# Substitutions in a nanobody against the HK97 gp10 family phage protein

The target is an HK97 gp10 family phage protein from Enterococcus, possibly a single domain of it, and the binder is a nanobody. Residues are numbered sequentially along each chain.

Target sequence: MKVSLGYKGVDELLKHLEEAVTLRDVQMVVKTNGAELTKRMQEKARFNGHWEGDVFVHPTGFTRRSIRMWLLEGGFVAQVGPQSDYSPYLEYGTRFMSAQPFVGPAFNVQKAIFMKDMQRLFK

Starting nanobody, the first template: QVQLQESGGGLVQAGGSLRLSCAVSGSISSNALMGWYRQAPGKQREFVASIVNPSLILYRDSVKGRFTISRDNAKNTVYLQMNSLKPEDTAVYYCNANDIIAAIDAGFEDYWGQGTQVTVSS

Predicted complex (target, then binder):
């Protein structure tokens, strides 16, 4: 599961332009929002343990620690997500474990912020 | 689904003018990056101009002062006014759109038109 924020293809403009100050502002908004999303996702990745038969399995924090950010497309795209194979099961739950969403809630909050930041740049 | 349709190309003598239009069908945000690229035979596609709004307009250096890009959100159309045309401006001109994306597990969408031929005779 990975959240993407940004513009695809905008890095192509850097190949044709010597300087584009407004493009640097876009890169900064993308980077800042990606970093904020990473922190927000980590804060929401607080999981309860669960039962496997008669044994309570405590959370290890591995999924929280696996959350990473990448800057792609020359810094015009930020991707943020957990690197754990268990992330979809935590997000959506299983037959035996209630959902404990962390990607969706963090994204919903950050999307609103990101869209406002981009609108302000393009006003 | 977003589709782009260019129009306004043609044959013109050096020093002349043309106005290209790119009609956008479908839903695209007012913050999408709209642009024009061109490709002459045997050459790589090259950037010409792009616009988000009047505060963010970019031009290739070789067309600054001769070409003007504009966007009419009410008509969902992007224009390229090309003045003082030169034979080296001869190319197929393509409209391009890149929308802002904010999504979980989705790919990015960029959109291209079919192109319109501009030929500038000496």
């Amino acid at each position: 599961m990975k959240v993407s924020l940004g513009y695809k293809g905008v890095d192509e403009l850097l190949k044709h332009l010597e300087e584009a100050v407004t493009l640097r502002d876009v890169q900064m908004v993308v980077k800042t929002n990606g970093a904020e999303l990473t922190k927000r996702m980590q804060e929401k990745a607080r999981f309860n343990g669960h039962w496997e038969g008669d044994v309570f399995v405590h959370p290890t924090g591995f999924t929280r620690r696996s959350i990473r950010m990448w800057l792609l497309e020359g810094g015009f795209v930020a991707q943020v997500g957990p690197q754990s194979d268990y992330s979809p099961y935590l997000e959506y739950g299983t037959r035996f474990m209630s959902a404990q969403p962390f990607v969706g809630p963090a994204f919903n909050v950050q999307k609103a912020i990101f869209m406002k930041d981009m609108q302000r740049l393009f006003k | 689904q977003v589709q782009l349709q260019e129009s306004g190309g043609g044959l013109v003598q050096a020093g002349g003018s043309l106005r290209l239009s790119c009609a956008v069908s479908g839903s695209i945000s007012s913050n999408a990056l709209m642009g024009w690229y061109r490709q002459a035979p045997g050459k790589q596609r090259e950037f010409v101009a792009s616009i988000v709004n009047p505060s963010l307009i970019l031009y290739r250096d070789s067309v600054k002062g001769r070409f003007t890009i504009s966007r009419d959100n009410a008509k969902n159309t992007v224009y390229l006014q090309m003045n003082s045309l030169k034979p080296e401006d001869t190319a197929v001109y393509y409209c391009n759109a890149n929308d802002i994306i904010a999504a979980i597990d989705a790919g990015f969408e960029d959109y291209w038109g079919q192109g319109t031929q501009v030929t500038v005779s000496s």

Every structure and every effect described below is computed with a structure prediction model, not measured.

## 1. Variant I101A, A102G

If I101A and A102G are made together, binding to the target is predicted to be much poorer, so the template stays as it is. Both residues sit in CDR3. In the template, the backbone of Ile101 hydrogen-bonds with the backbone of the target's Gly6, while Ala102 lies against target Phe107, Lys111 and Phe114. The variant's own contacts cannot be placed reliably. Both substitutions remove apolar side-chain surface, which probably suits this partly aromatic patch badly, but the pair does not show which change matters more.

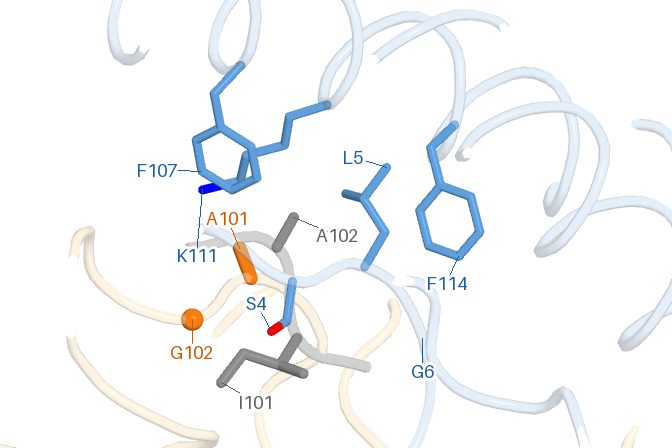
Close-up of I101A and A102G, with the old side chains in gray, the new ones in orange and target residues, including Gly6, Phe107, Lys111 and Phe114, in blue. Each close-up shows one of several predicted models, with close polar atoms joined by dashes; only those that persist from model to model count as bonds in the text.

## 2. Variant A102V

The modelled outcome of A102V is a complex less stable than the template's, and Ala102 is kept. This CDR3 residue touches target Phe107, Lys111 and Phe114, all on helices. Valine is also apolar, so polarity is not the obvious problem. Its extra bulk may be, if the space around the alanine is limited. The model gives no trustworthy placement for Val102, so this remains an inference.

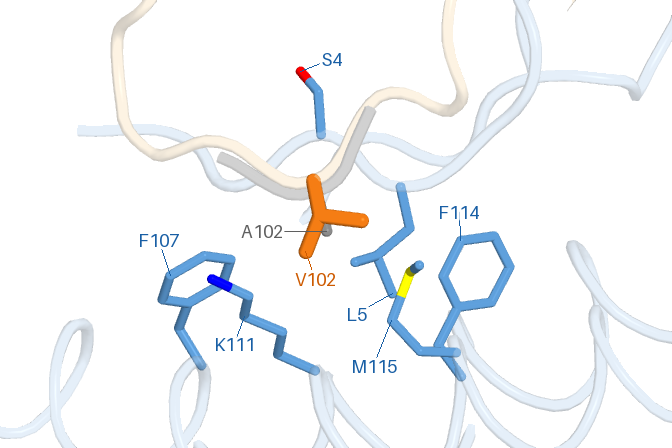
Close-up of A102V beside target residues Phe107, Lys111, Phe114 and Met115.

## 3. Variant N98F

Per the model, binding after N98F moves downward relative to the template, which is retained. Asn98, at the start of CDR3, makes only slight contact with target Tyr7, Lys8 and Gly9, a loop segment. Phenylalanine replaces a small polar amide with a large apolar ring, perhaps a poor match for this loop. The position of Phe98 is uncertain, and the slight original contacts do not fully explain the loss.

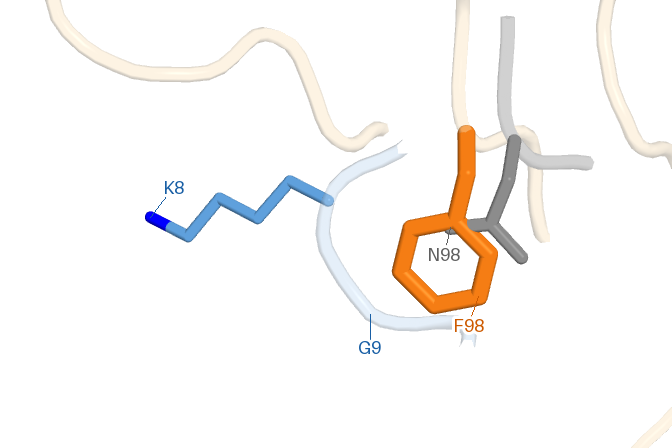
Close-up of N98F beside target residues Lys8 and Gly9.

## 4. Variant A103R

As for A103R, the binder is predicted to end up binding worse, and the substitution is not carried forward. Ala103 lies in CDR3, where its backbone hydrogen-bonds with the backbone of the target's Ser4, on a strand. Arginine does not remove that backbone group, but it puts a long, charged side chain where there was a methyl group. That size and charge may be hard to accommodate so close to the target. The model does not settle on a dependable arrangement for Arg103.

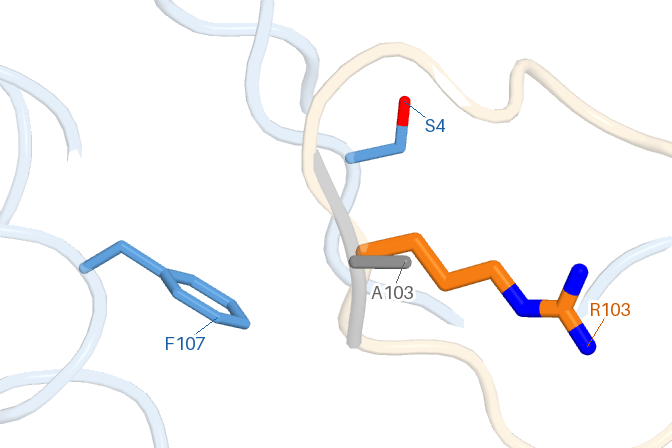
Close-up of A103R beside target residues Ser4 and Phe107.

## 5. Variant L56Y, F108M

Logged against the template, the double variant L56Y, F108M is predicted to be better, and both substitutions are carried into the new template. In CDR2, Leu56 rests on target Thr22 and Phe122, whereas Tyr56 is modelled in only slight contact with Lys123. In CDR3, Phe108 touches target Ser4, Lys8 and Val77, and Met108 keeps only Val77. Elsewhere, the binder's Asn98 gains contact with target Gly9. The contacts at the two changed positions shrink, so they do not explain the gain, and the effects of the two substitutions are not separated.

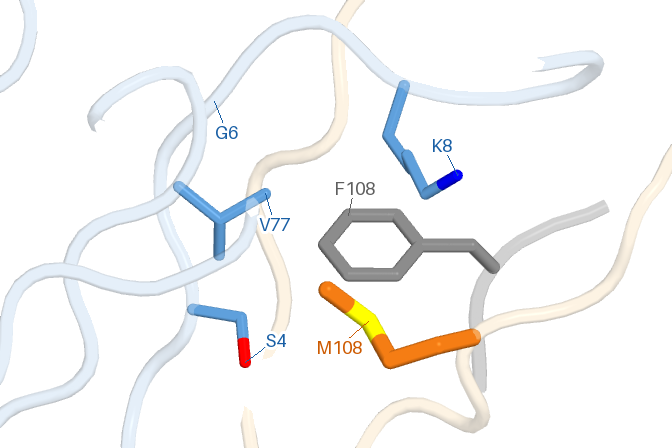
Close-up of F108M beside target residues Ser4, Gly6, Lys8 and Val77.

## 6. Variant Y56D

With Y56D, binding is predicted to come out far weaker than for the template, which keeps Tyr56. The tyrosine, in CDR2, only grazes target Lys123 in this model. An aspartate near a lysine might be expected to help through opposite charge, yet the prediction goes firmly the other way. The likelier reason is the loss of a large aromatic side chain, although no reliable pose for Asp56 is available to test that.

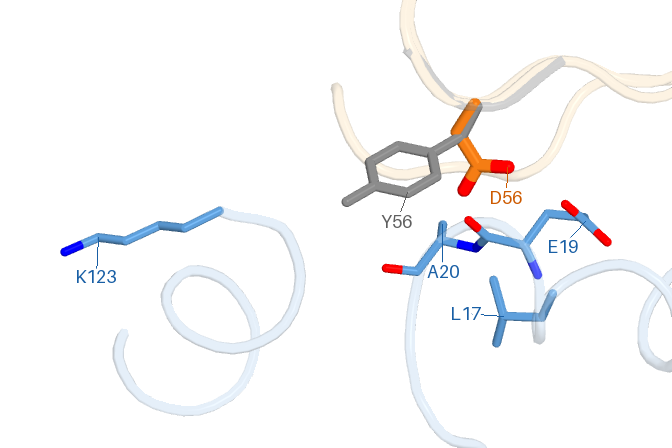
Close-up of Y56D, with the variant laid onto the earlier design's pose, beside target residues Leu17, Glu19, Ala20 and Lys123.

## 7. Variant N98F

If N98F is made in the current template, binding to the target is again likely to be poorer, and Asn98 stays. Asn98 now has fuller contact with target Lys8, Gly9 and Val10. Phe98 instead meets target Arg24 and Met28, and the whole binding pose shifts. The large apolar ring presumably does not fit the site that asparagine occupies. The same substitution has now been predicted to weaken binding in two templates.

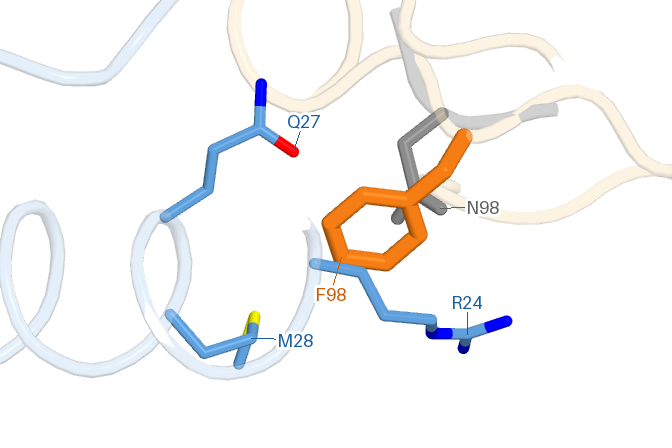
Close-up of N98F, with the old binder laid onto the new pose, beside target residues Arg24, Gln27 and Met28.

## 8. Variant L58T, D99G

The modelled outcome of L58T with D99G is a strongly destabilized complex, and neither substitution is kept. Leu58, in CDR2, rests on target Glu19. Asp99, in CDR3, lightly touches target Gly6, Tyr7 and Lys8. Threonine is smaller and more polar than leucine, and glycine removes a negative charge close to the positive Lys8. Either change could plausibly hurt, but the pair does not separate them, and the variant's contacts are not confidently placed.

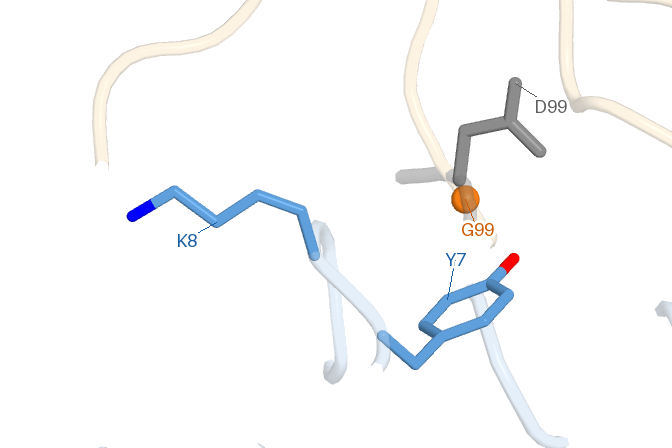
Close-up of D99G beside target residues Tyr7 and Lys8.

## 9. Variant N98E

Per the model, binding after N98E moves sharply downward relative to the template, so Asn98 remains. In CDR3, this asparagine lies against target Lys8, Gly9 and Val10. Glutamate could in principle pair with the positive lysine, so simple charge attraction does not predict this result. A small, neutral amide may suit the spot better than a longer, charged side chain, but the uncertain pose of Glu98 leaves the cause open.

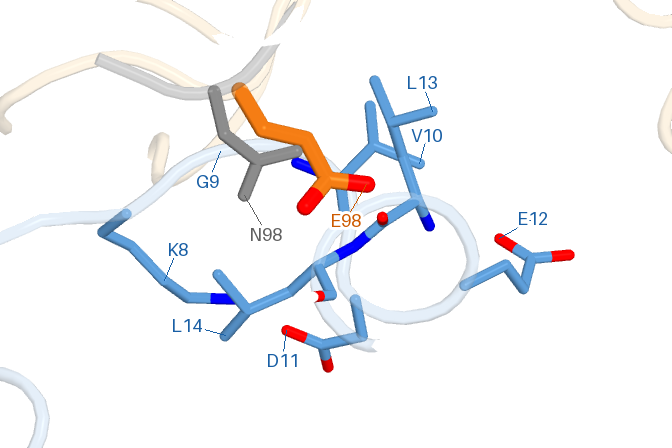
Close-up of N98E, with the variant laid onto the earlier design's pose, beside target residues Lys8, Gly9, Val10 and Glu12.

## 10. Variant M34L, I104D

As for M34L with I104D, the binder is predicted to end up binding much worse, and the template is unchanged. Met34, in CDR1, has no steady contact with the target. Ile104, in CDR3, sits against the target's Phe107, on a helix. Replacing an apolar side chain with a charged aspartate is a poor chemical match for that aromatic ring, which is a plausible reason for the loss. Since M34L is made at the same time, the effect cannot be assigned to I104D with certainty.

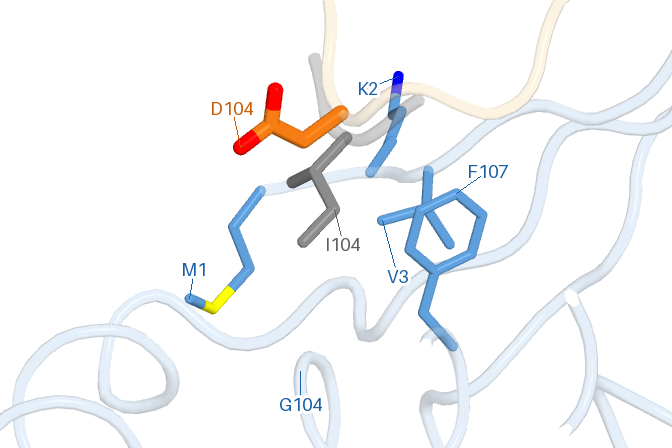
Close-up of I104D beside target residues Met1, Lys2, Val3, Gly104 and Phe107.

## 11. Variant L33F

Logged against the template, L33F is predicted to be far better, and Phe33 enters the new template. Leu33, in CDR1, touches target Tyr7 and Leu13, and its backbone hydrogen-bonds to Tyr7. Phe33 keeps both side-chain contacts and adds target Leu23, although that hydrogen bond is no longer seen. Around it, the binder's Phe47 gains target Leu17 and Ile101 gains Tyr7, while Asn98 loses Lys8. The larger aromatic side chain probably covers more of this apolar surface.

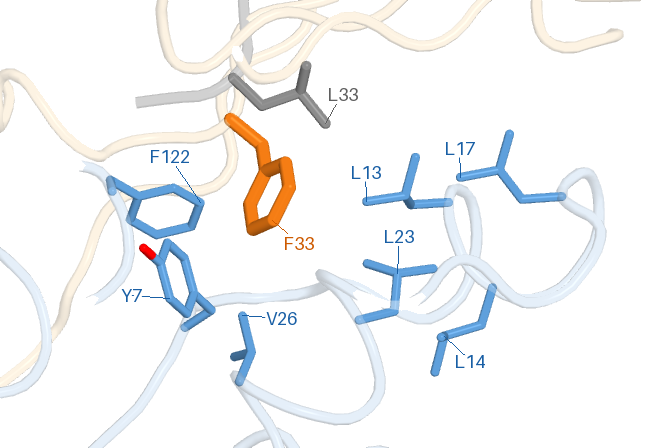
Close-up of L33F beside target residues Tyr7, Leu13, Leu17, Leu23 and Phe122.

## 12. Variant Y56H

With Y56H, binding is predicted to come out about equal to the template, which keeps its tyrosine. Tyr56, in CDR2, now rests on target Thr22 and Phe122, and its side chain hydrogen-bonds to the backbone of Leu121. His56 keeps the first two contacts but not the hydrogen bond. Both side chains are aromatic, which may be why the exchange costs so little here.

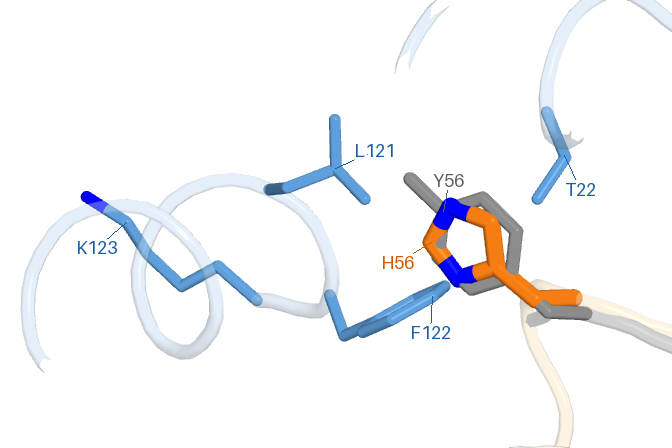
Close-up of Y56H beside target residues Thr22, Leu121, Phe122 and Lys123.

## 13. Variant F33L, I100M

If F33L and I100M are made together, binding to the target is likely to be much poorer, and both original residues stay. In CDR1, Phe33 touches target Tyr7, Leu13 and Leu23, while Leu33 keeps only Leu13. In CDR3, Met100 retains Ile100's contacts with target Tyr7, Phe114 and Met115 and adds Met118. The binder's Ile101 loses Tyr7. F33L exactly reverses L33F, whose predicted benefit was large on its own, so losing the aromatic ring probably accounts for much of the drop. The separate effect of I100M is unknown.

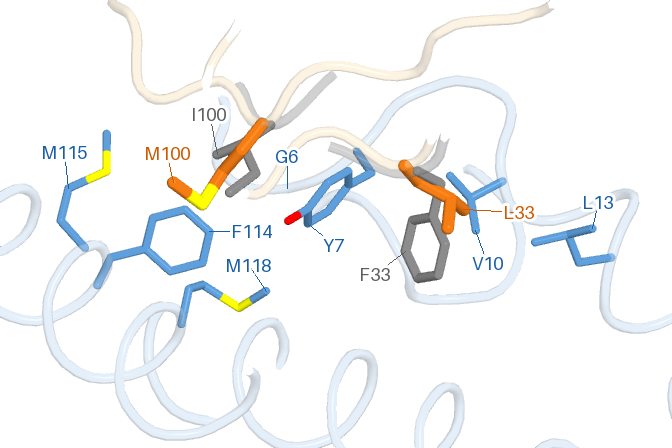
Close-up of I100M and F33L beside target residues Tyr7, Leu13, Phe114, Met115 and Met118.

## 14. Variant L58S, I100V

The modelled outcome of L58S with I100V is a destabilized complex, and the template is retained. Ser58, in CDR2, still touches target Leu17, as Leu58 does. Val100, in CDR3, still meets Tyr7, Phe114 and Met115. The recorded losses lie elsewhere: the binder's Tyr37 leaves target Glu12, Asn53 no longer hydrogen-bonds to the backbone of Phe122, and Ile101 leaves Tyr7. Both new side chains are smaller, so weaker apolar contact is a reasonable inference, with the two contributions unresolved.

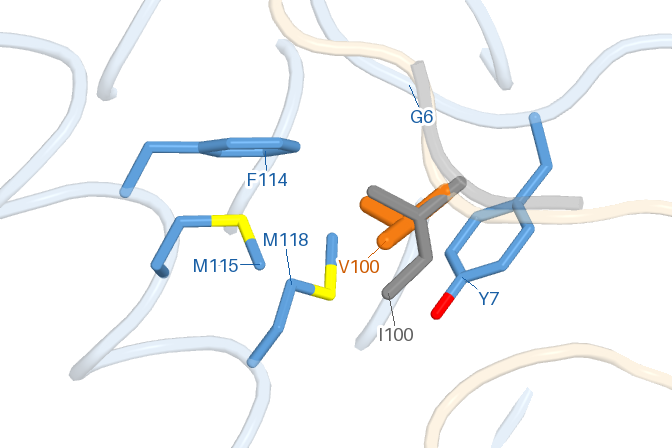
Close-up of I100V beside target residues Gly6, Tyr7, Phe114, Met115 and Met118.

## 15. Variant S50G

Per the model, binding after S50G moves far downward relative to the template, and Ser50 stays. This CDR2 residue makes only slight contact with target Leu13, too little to explain so large an effect. Glycine lacks a side chain and gives the backbone more freedom, so the loop may be held less firmly. The variant's contacts are not reliably placed, and that explanation remains tentative.

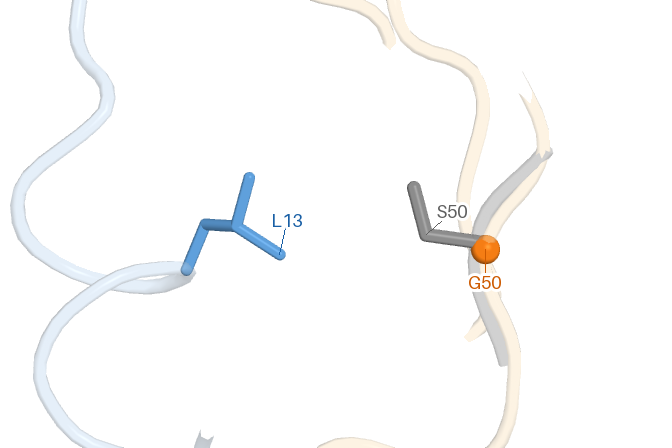
Close-up of S50G, with the variant laid onto the earlier design's pose, beside target residue Leu13.

## 16. Variant F33S, I101F

As for F33S with I101F, the binder is predicted to end up binding much worse, and neither substitution is adopted. In CDR1, Ser33 loses target Leu13 and Leu23, keeping Tyr7 and regaining a backbone hydrogen bond to it. In CDR3, Phe101 keeps Ile101's contacts with target Ser4, Gly6, Tyr7 and Lys8, adds Leu5 and Val77, and preserves the backbone pairing with Gly6. Nearby, the binder's Asn98 loses its side-chain hydrogen bond to the backbone of Lys8. Small, polar serine is probably a poor replacement for phenylalanine against leucines, but the pair does not isolate its effect.

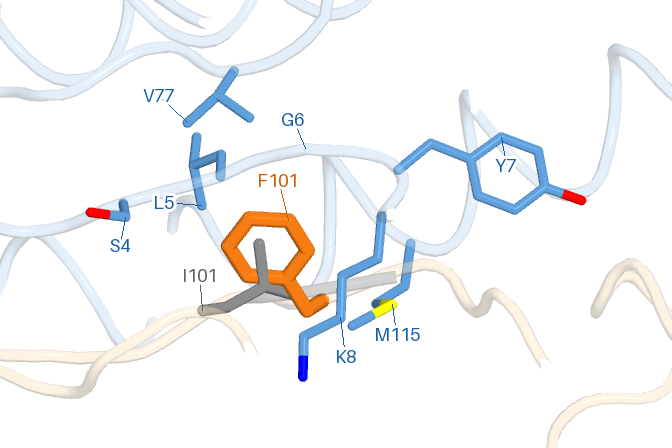
Close-up of I101F beside target residues Ser4, Leu5, Gly6, Tyr7, Lys8 and Val77.

## The resulting design

The overall best design is the template carrying L33F, L56Y and F108M. It is predicted to bind far better than the starting nanobody, and its modelled interface is confident.

Best design: QVQLQESGGGLVQAGGSLRLSCAVSGSISSNAFMGWYRQAPGKQREFVASIVNPSYILYRDSVKGRFTISRDNAKNTVYLQMNSLKPEDTAVYYCNANDIIAAIDAGMEDYWGQGTQVTVSS

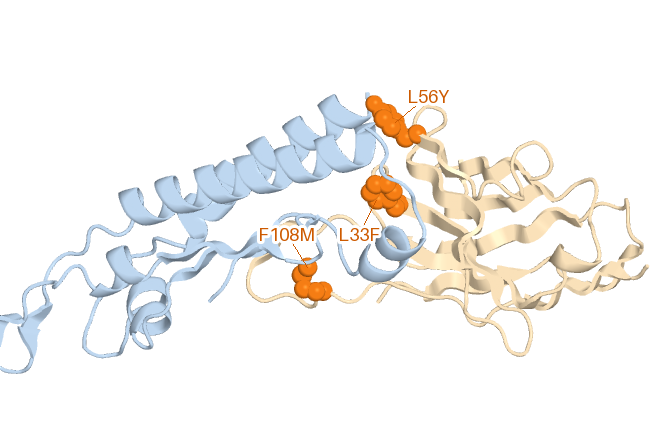
The whole complex, with the target in pale blue, the binder in pale orange and the side chains that differ from the start as orange spheres.

## What this target wants from a binder

The predictions favor a large aromatic side chain at position 33, against target Tyr7, Leu13 and Leu23. Phenylalanine is clearly preferred to leucine there, and serine appears only in a much poorer double variant. Position 56 also seems to favor an aromatic: tyrosine and histidine are nearly equivalent, while aspartate is strongly disfavored. The gain from L56Y itself remains tied to F108M.

In CDR3, the backbones of Ile101 and Ala103 pair with those of target Gly6 and Ser4. Beside them, the predictions favor keeping alanine at 102, where valine is worse, and at 103, where arginine is worse. Asparagine is favored at 98 over both phenylalanine and glutamate, even with target Lys8 nearby.

Apolar side chains look suitable at 58, 100 and 104, facing Leu17, the Tyr7, Phe114 and Met115 cluster, and Phe107 respectively. That advice is less certain, because every substitution at these positions came with another. Ser50 is best left alone, although its contacts do not say why. Overall, the predictions favor filling the apolar helical surface with aromatic and aliphatic groups, and avoiding new charges at 56, 98 and 103, and probably at 104.